# Mutating a nanobody against S-adenosylmethionine decarboxylase proenzyme

The target is S-adenosylmethionine decarboxylase proenzyme from an unclassified Fusobacterium.

Target sequence: MEYEFCGTHLIAEGYFLNYDDLNNINLFLELLNKGIHKANVTNCGTLIKKFEPTGITIVILLSESHISIHTYPEKQALFLDIFTCGAKNPKIIFNEIKNYFSKKEKKGAKFDIKIFKRGKKN

Starting nanobody, numbered sequentially: EVQLVESGGGLVQAGESLRLSCAASGSTSSFYSMGWYRQPPGKQREGVAAIYADTYIEYAESVKGRFAISKANAKNTVYLQMNSLRPEDTAVYYCKVGRDGGKYWGQGTQVTVSS

Predicted structure:
């Protein structure tokens, strides 16, 4: 039997992203839920906060862990955290975000990522 | 698999009201979004009202104060109450829901507002 006290944590920063997209709740829900489905995880609940004058925070509880995203449209940037337990791959979810913005921003959406294995790593 | 059944469209006079309904099917449905879009004659489809994560509601500026979106979770049904209708509200109205990795559209219901 495979042990379950392990997971993969992806943290990311996005730069040079479209201002209007970074204020678009529906866009992020579509991208994240598409990635969640592809990664074979389950959305157990979502919380949303929209800030004045701009910016969105979305937190999604997964059956296997969590996602958070914070957008900074005035900086054309975002933070994204994805933790998936077991053998699930958070990069599948991240790639939905990356691919959308890379196609949209011909001259250079940029993402910096770090990936950490947690738990049974040793 | 989600199927959407829209109802409540029709022909009305300016100033009158209509209520659109959209019933969604599917076992153990949990939608991250439910909402209404419209396509006026000769124009692109535009958002009208949406409920996200059961709690966050958005309206297009053109309908704020006149339209109200609501839902009945036990029936998987979303409603659009349209008051003080104007000729420019004439459009095919579409229900849209988002679930898991997909988004689903209804076939549309015509709303026509005569002056």

All structures and binding outcomes here were predicted computationally, not measured.

## Round 1: Y to N at position 32, K to R at 103

In the starting design, the first reference, binder Y32 in CDR1 lay against the target's helical residues L29, E30 and N33. K103 in CDR3 formed a salt bridge with E30.

The variant was a far poorer predicted binder, with no reliable placement on the target. Arginine keeps the positive charge, so losing the aromatic ring seems the likelier cause.

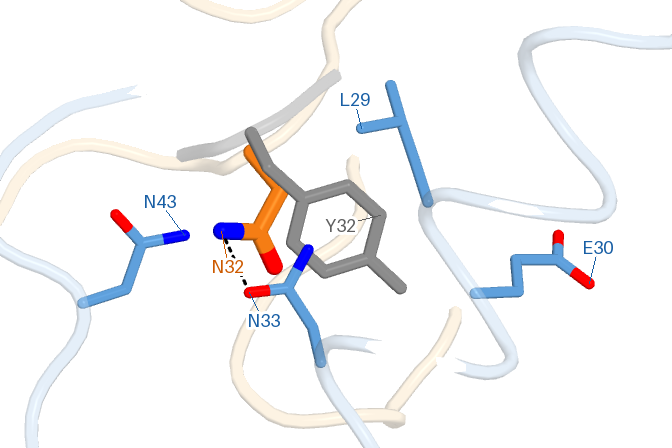
Y to N at position 32 near target L29, E30 and N33, with the old side chain gray, the new one orange and target residues blue. Throughout, dashed lines are the polar contacts of just the one model drawn; the discussion ignores those that don't recur across predictions.

## Round 2: Y to K at position 32, Y to V at 52

Both binder tyrosines touched target L29, with Y52 in CDR2 also covering I25 and N26.

The modelled interface deteriorated sharply, leaving the binding geometry uncertain. Lysine could in principle pair with target E30, but neither replacement offers a ring's broad surface.

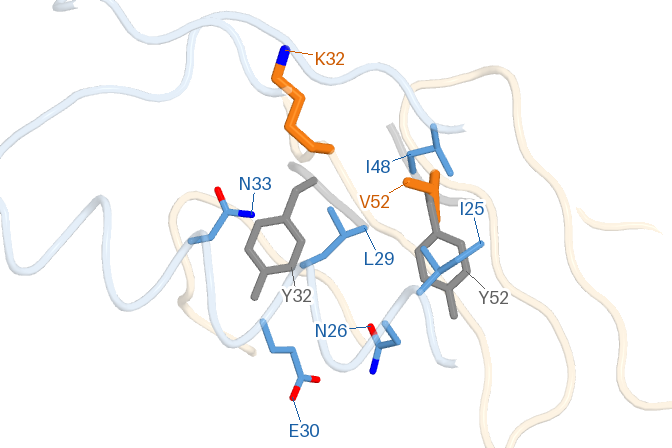
Y to K at position 32 and Y to V at 52, overlaid on the reference pose near target I25, L29 and E30.

## Round 3: Y to D at position 32, E to M at 58, D to S at 100, G to P at 101

Besides Y32, this round changed binder E58, which paired with target K50, and D100 and G101, which grazed target N33, K34 and H37.

The set was predicted to be severely damaging, and no credible complex emerged. Aspartate at 32 might repel target E30, while methionine cannot form a salt bridge.

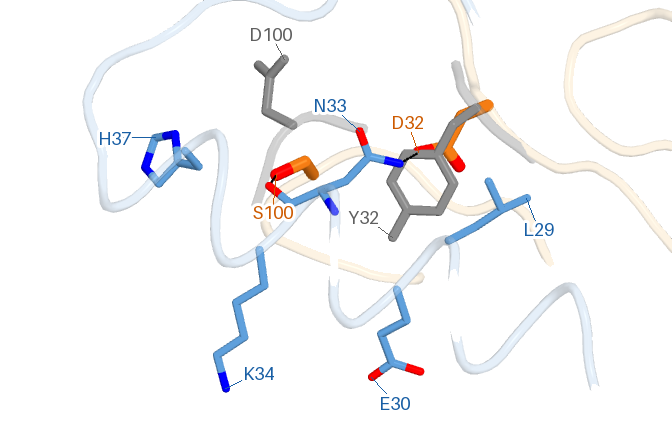
Y to D at position 32 and D to S at 100, near target E30, N33 and H37.

## Round 4: Y to V at position 32, Y to W at 52, Y to A at 56, E to D at 58

Binder Y32 and Y52 flanked target L29, Y56 rested on target I25 and K50, and E58 paired with K50.

These mutations were computed to be highly unfavorable, giving no dependable arrangement. Replacing all three tyrosines probably disrupted too much packing.

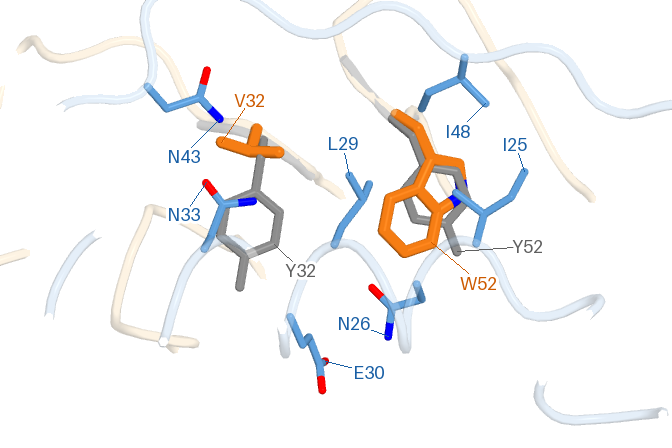
Y to V at position 32 and Y to W at 52, overlaid on the reference pose near target I25, L29 and N33.

## Round 5: S to N at position 30, Y to L at 52

Binder S30 had no lasting target contact, while Y52 covered target I25, N26 and L29.

This variant was a better predicted binder and became the reference. L52 touched the same three residues and N30 remained unengaged, while the salt bridge from binder E58 to target K50 disappeared. Leucine may fit this largely hydrophobic patch more snugly, although neither mutation was tested alone.

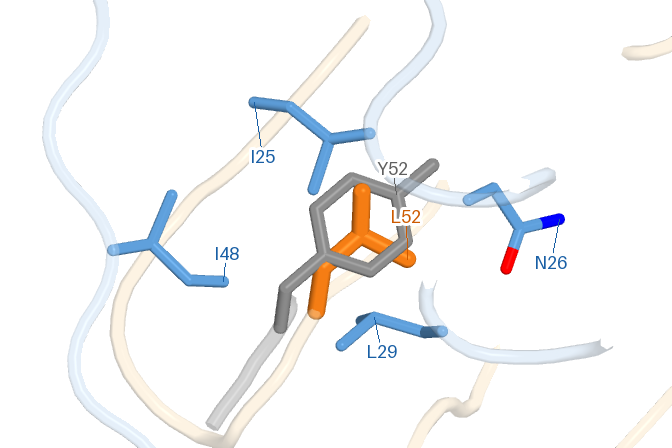
Y to L at position 52, near target I25, N26, L29 and I48.

## Round 6: Y to R at position 32, L to V at 52

Binder Y32 still met target L29, E30 and N33, and L52 met I25, N26 and L29.

The pair was predicted to destabilize the complex greatly, leaving it without a trustworthy structure. Valine may be too short for the patch, and arginine a poor substitute for a ring.

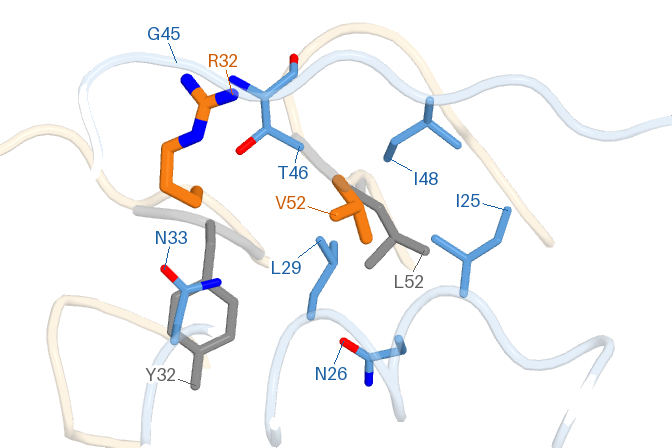
Y to R at position 32 and L to V at 52, overlaid on the reference pose near target I25, L29 and N33.

## Round 7: Y to P at position 32, Y to E at 56

These binder tyrosines touched separate spots: Y32 around target L29, and Y56 at target I25 and K50.

A far poorer predicted binder resulted, its position unresolved. Proline may distort CDR1, and glutamate, though complementary to K50, offers I25 little hydrophobic surface.

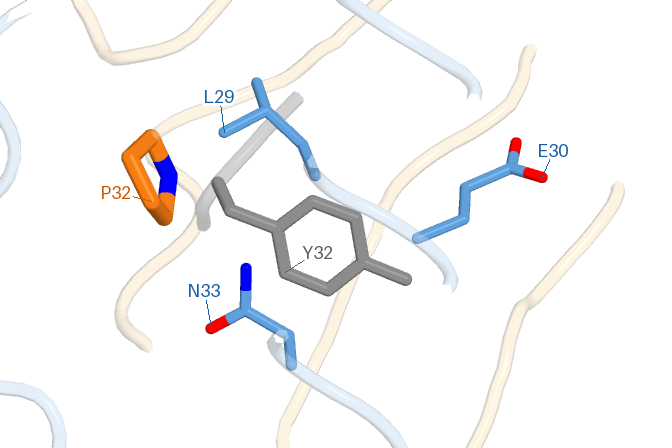
Y to P at position 32, overlaid on the reference pose near target L29, E30 and N33.

## Round 8: Y to D at position 32, S to E at 33, L to E at 52, K to S at 96

Binder Y32 and L52 shared target L29, S33 brushed target N26, and K96 formed a salt bridge with target E30.

The combination was computed to be strongly unfavorable and could not be placed with confidence. Adding three acids and removing a lysine plausibly clashes with a surface bearing hydrophobic residues and E30.

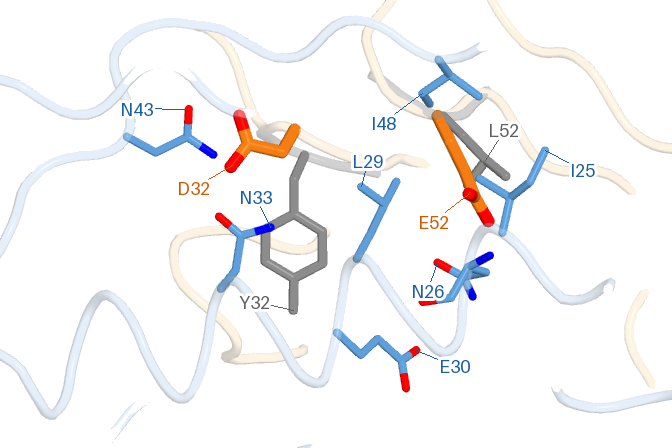
Y to D at position 32 and L to E at 52, overlaid on the reference pose near target I25, L29 and E30.

## Round 9: N to S at position 30, L to M at 52, Y to H at 56, D to E at 100

Binder L52 and Y56 shared target I25, D100 lightly touched target N33 and H37, and N30 had no steady partner.

The modelled interface deteriorated badly, with no convincing binding mode. The substitutions are fairly conservative, so shape may matter at 52 or 56, but the cause is unresolved.

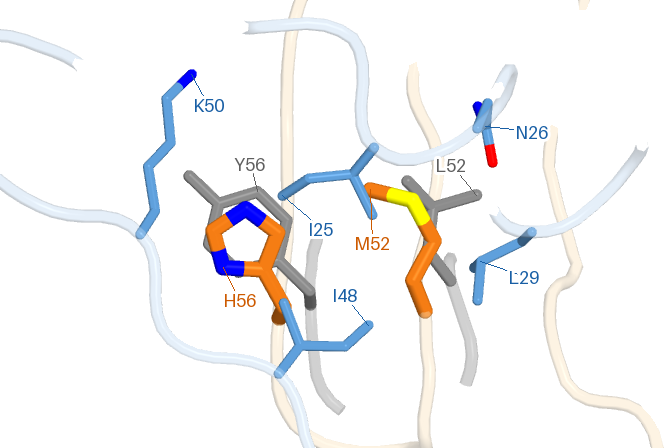
L to M at position 52 and Y to H at 56, near target I25, L29 and K50.

## Round 10: Y to W at position 32, A to M at 53

Binder Y32 lay on the target helix around L29, and A53 sat against target strand residues T46 and I48.

Enlarging both was predicted to be very damaging, and the complex became ill-defined. Either side chain may have been too bulky.

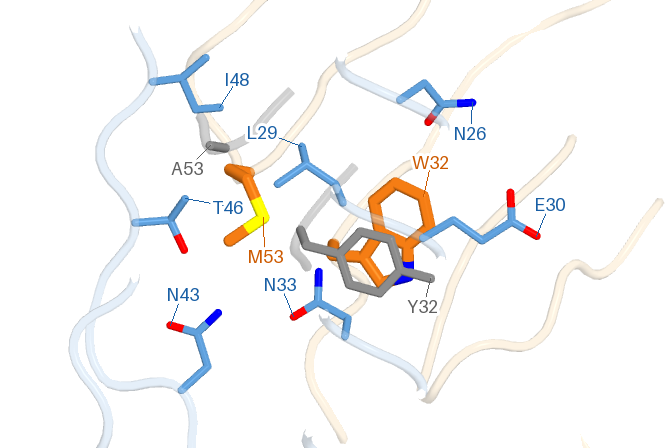
Y to W at position 32 and A to M at 53, near target L29, N33, T46 and I48.

## Round 11: S to M at position 33, A to G at 53

Binder S33 skimmed target N26, while A53 contacted target T46 and I48.

The modelled interface improved, making this the reference. M33 still only skimmed N26, and G53 lightly touched target L29, T46 and I48. Binder D54 now met target G45 and hydrogen-bonded to the backbone of T46, partly through its own backbone, while binder K96 lost its salt bridge. Removing the methyl group may have let CDR2 approach the strand, though M33 could also have contributed.

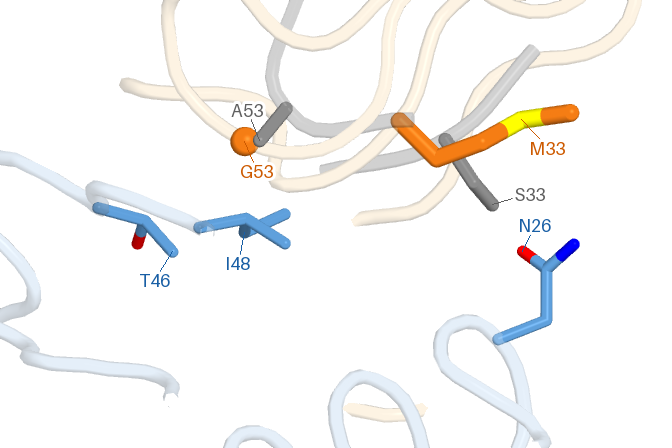
S to M at position 33 and A to G at 53, near target N26, T46 and I48.

## Round 12: S to F at position 29, D to S at 100

Binder S29 had no persistent contact, and D100 leaned on target H37.

The pair was predicted to be tolerated, without clear gain, so the reference stayed. F29 found no partner. S100 kept H37 and added a hydrogen bond to target N33, but binder Y32 lost contact with target E30, perhaps offsetting this.

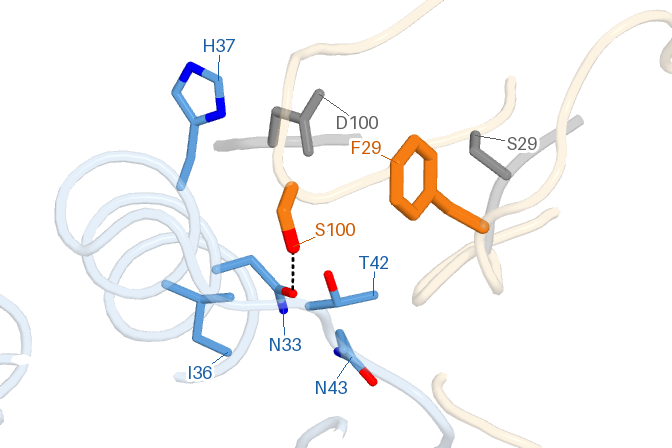
S to F at position 29 and D to S at 100, near target N33, H37 and N43.

## Round 13: R to D at position 99, D to S at 100

Binder R99 made no steady contact, whereas its neighbor D100 touched target H37.

Predicted binding was essentially unchanged, and the reference was kept. D99 stayed unengaged, S100 touched target N33 and H37, and binder N30 gained a backbone hydrogen bond with target N43. The added contacts brought no evident benefit.

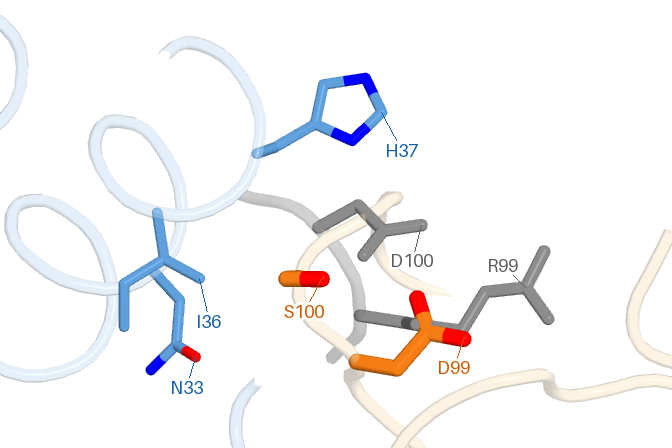
R to D at position 99 and D to S at 100, near target N33, I36 and H37.

## Round 14: D to N at position 54, G to A at 98, R to D at 99, D to S at 100

Binder D54 touched target G45 and hydrogen-bonded to T46, and D100 met target H37. G98 and R99 had no regular partners.

Together these were predicted to be advantageous and gave the next reference. N54 kept the T46 bonds and touched target L47 in place of G45. S100 reached target N33, I36 and H37, while A98 and D99 remained unengaged.

Since the mutations at 99 and 100 were neutral in round 13, the gain probably involved N54 or A98. An uncharged amide may sit more easily against the strand's backbone, and alanine may stiffen CDR3.

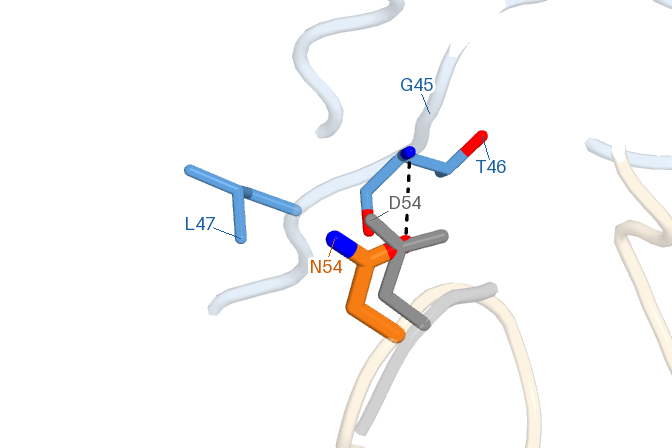
D to N at position 54, near target G45, T46 and L47.

## Round 15: Y to H at position 56, E to K at 58

Binder Y56 now spanned target I25, I48 and K50, while E58 only grazed target N26.

The mutations were predicted to destabilize the complex severely, leaving its orientation uncertain. Histidine is smaller and more polar than tyrosine, and the new lysine might repel target K50.

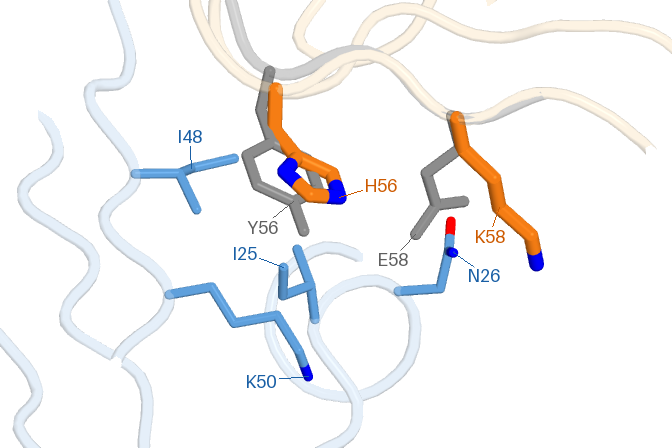
Y to H at position 56 and E to K at 58, overlaid on the reference pose near target I25, I48 and K50.

## Round 16: S to N at position 29, L to I at 52

Binder S29 brushed the target loop at T42 and N43, and L52 covered target I25, N26 and L29.

This was a much poorer predicted binder. N29 brushed the same loop, but I52 touched only target I48, and binder N54 lost a hydrogen bond to target T46. Isoleucine branches closer to the backbone than leucine, which probably spoiled the fit and shifted CDR2.

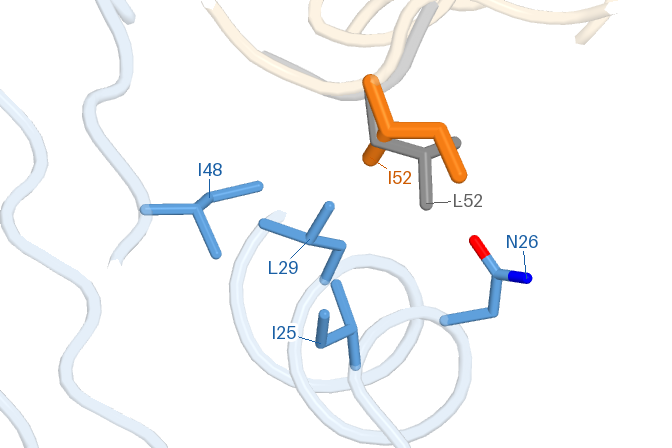
L to I at position 52, near target I25, N26, L29 and I48.

## Round 17: S to P at position 29, Y to V at 32

Binder S29 lay at the edge of target T42 and N43, and Y32 contacted target L29 and N33.

The modelled interface deteriorated greatly. P29 made no steady contact, and V32 kept N33 but lost L29. Valine probably lacks the reach, though proline may also have altered the loop.

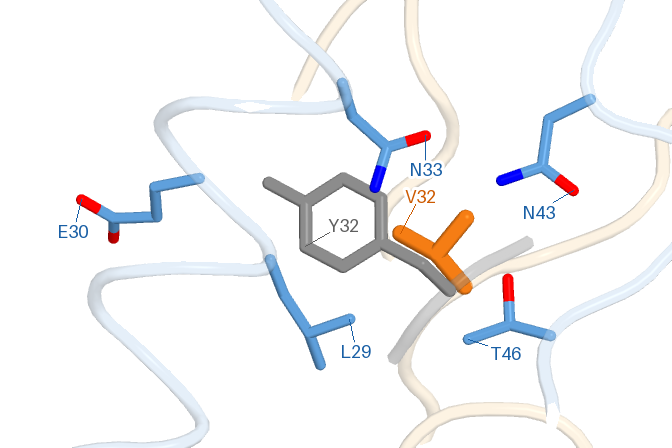
Y to V at position 32, near target L29, E30 and N33.

## The final design and what the target wants

The best design came from round 14 and carried the mutations of rounds 5, 11 and 14. It was a far better predicted binder than the start, with a confidently modelled interface.

Final sequence: EVQLVESGGGLVQAGESLRLSCAASGSTSNFYMMGWYRQPPGKQREGVAAILGNTYIEYAESVKGRFAISKANAKNTVYLQMNSLRPEDTAVYYCKVADSGGKYWGQGTQVTVSS

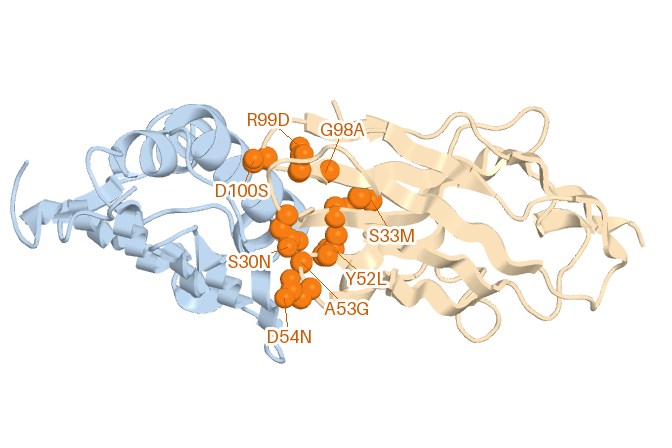
The final complex, with the target pale blue, the binder pale orange and side chains that differ from the start as orange spheres.

The predictions favor hydrophobic cover for target I25, L29 and I48, supplied by binder Y32, L52 and Y56. Every variant that replaced Y32 or Y56 fared far worse, although each carried other mutations. At 52, leucine appeared in the improved designs, whereas even its isomer isoleucine lost the helix contacts.

Along the target's strand and adjoining loop, the predictions favor close backbone contact: a tiny residue at binder position 53, N54 bonding to target T46, and N30 bonding to the backbone of target N43 and C44. In CDR3, a small polar S100 fits against target N33, I36 and H37, and K103 supplies a positive partner for target E30. The salt bridges from binder E58 and K96 appeared dispensable.

The modelled results argue against replacing either remaining contact tyrosine, putting valine or isoleucine at 52, adding bulk at 53, or placing acids against the hydrophobic patch.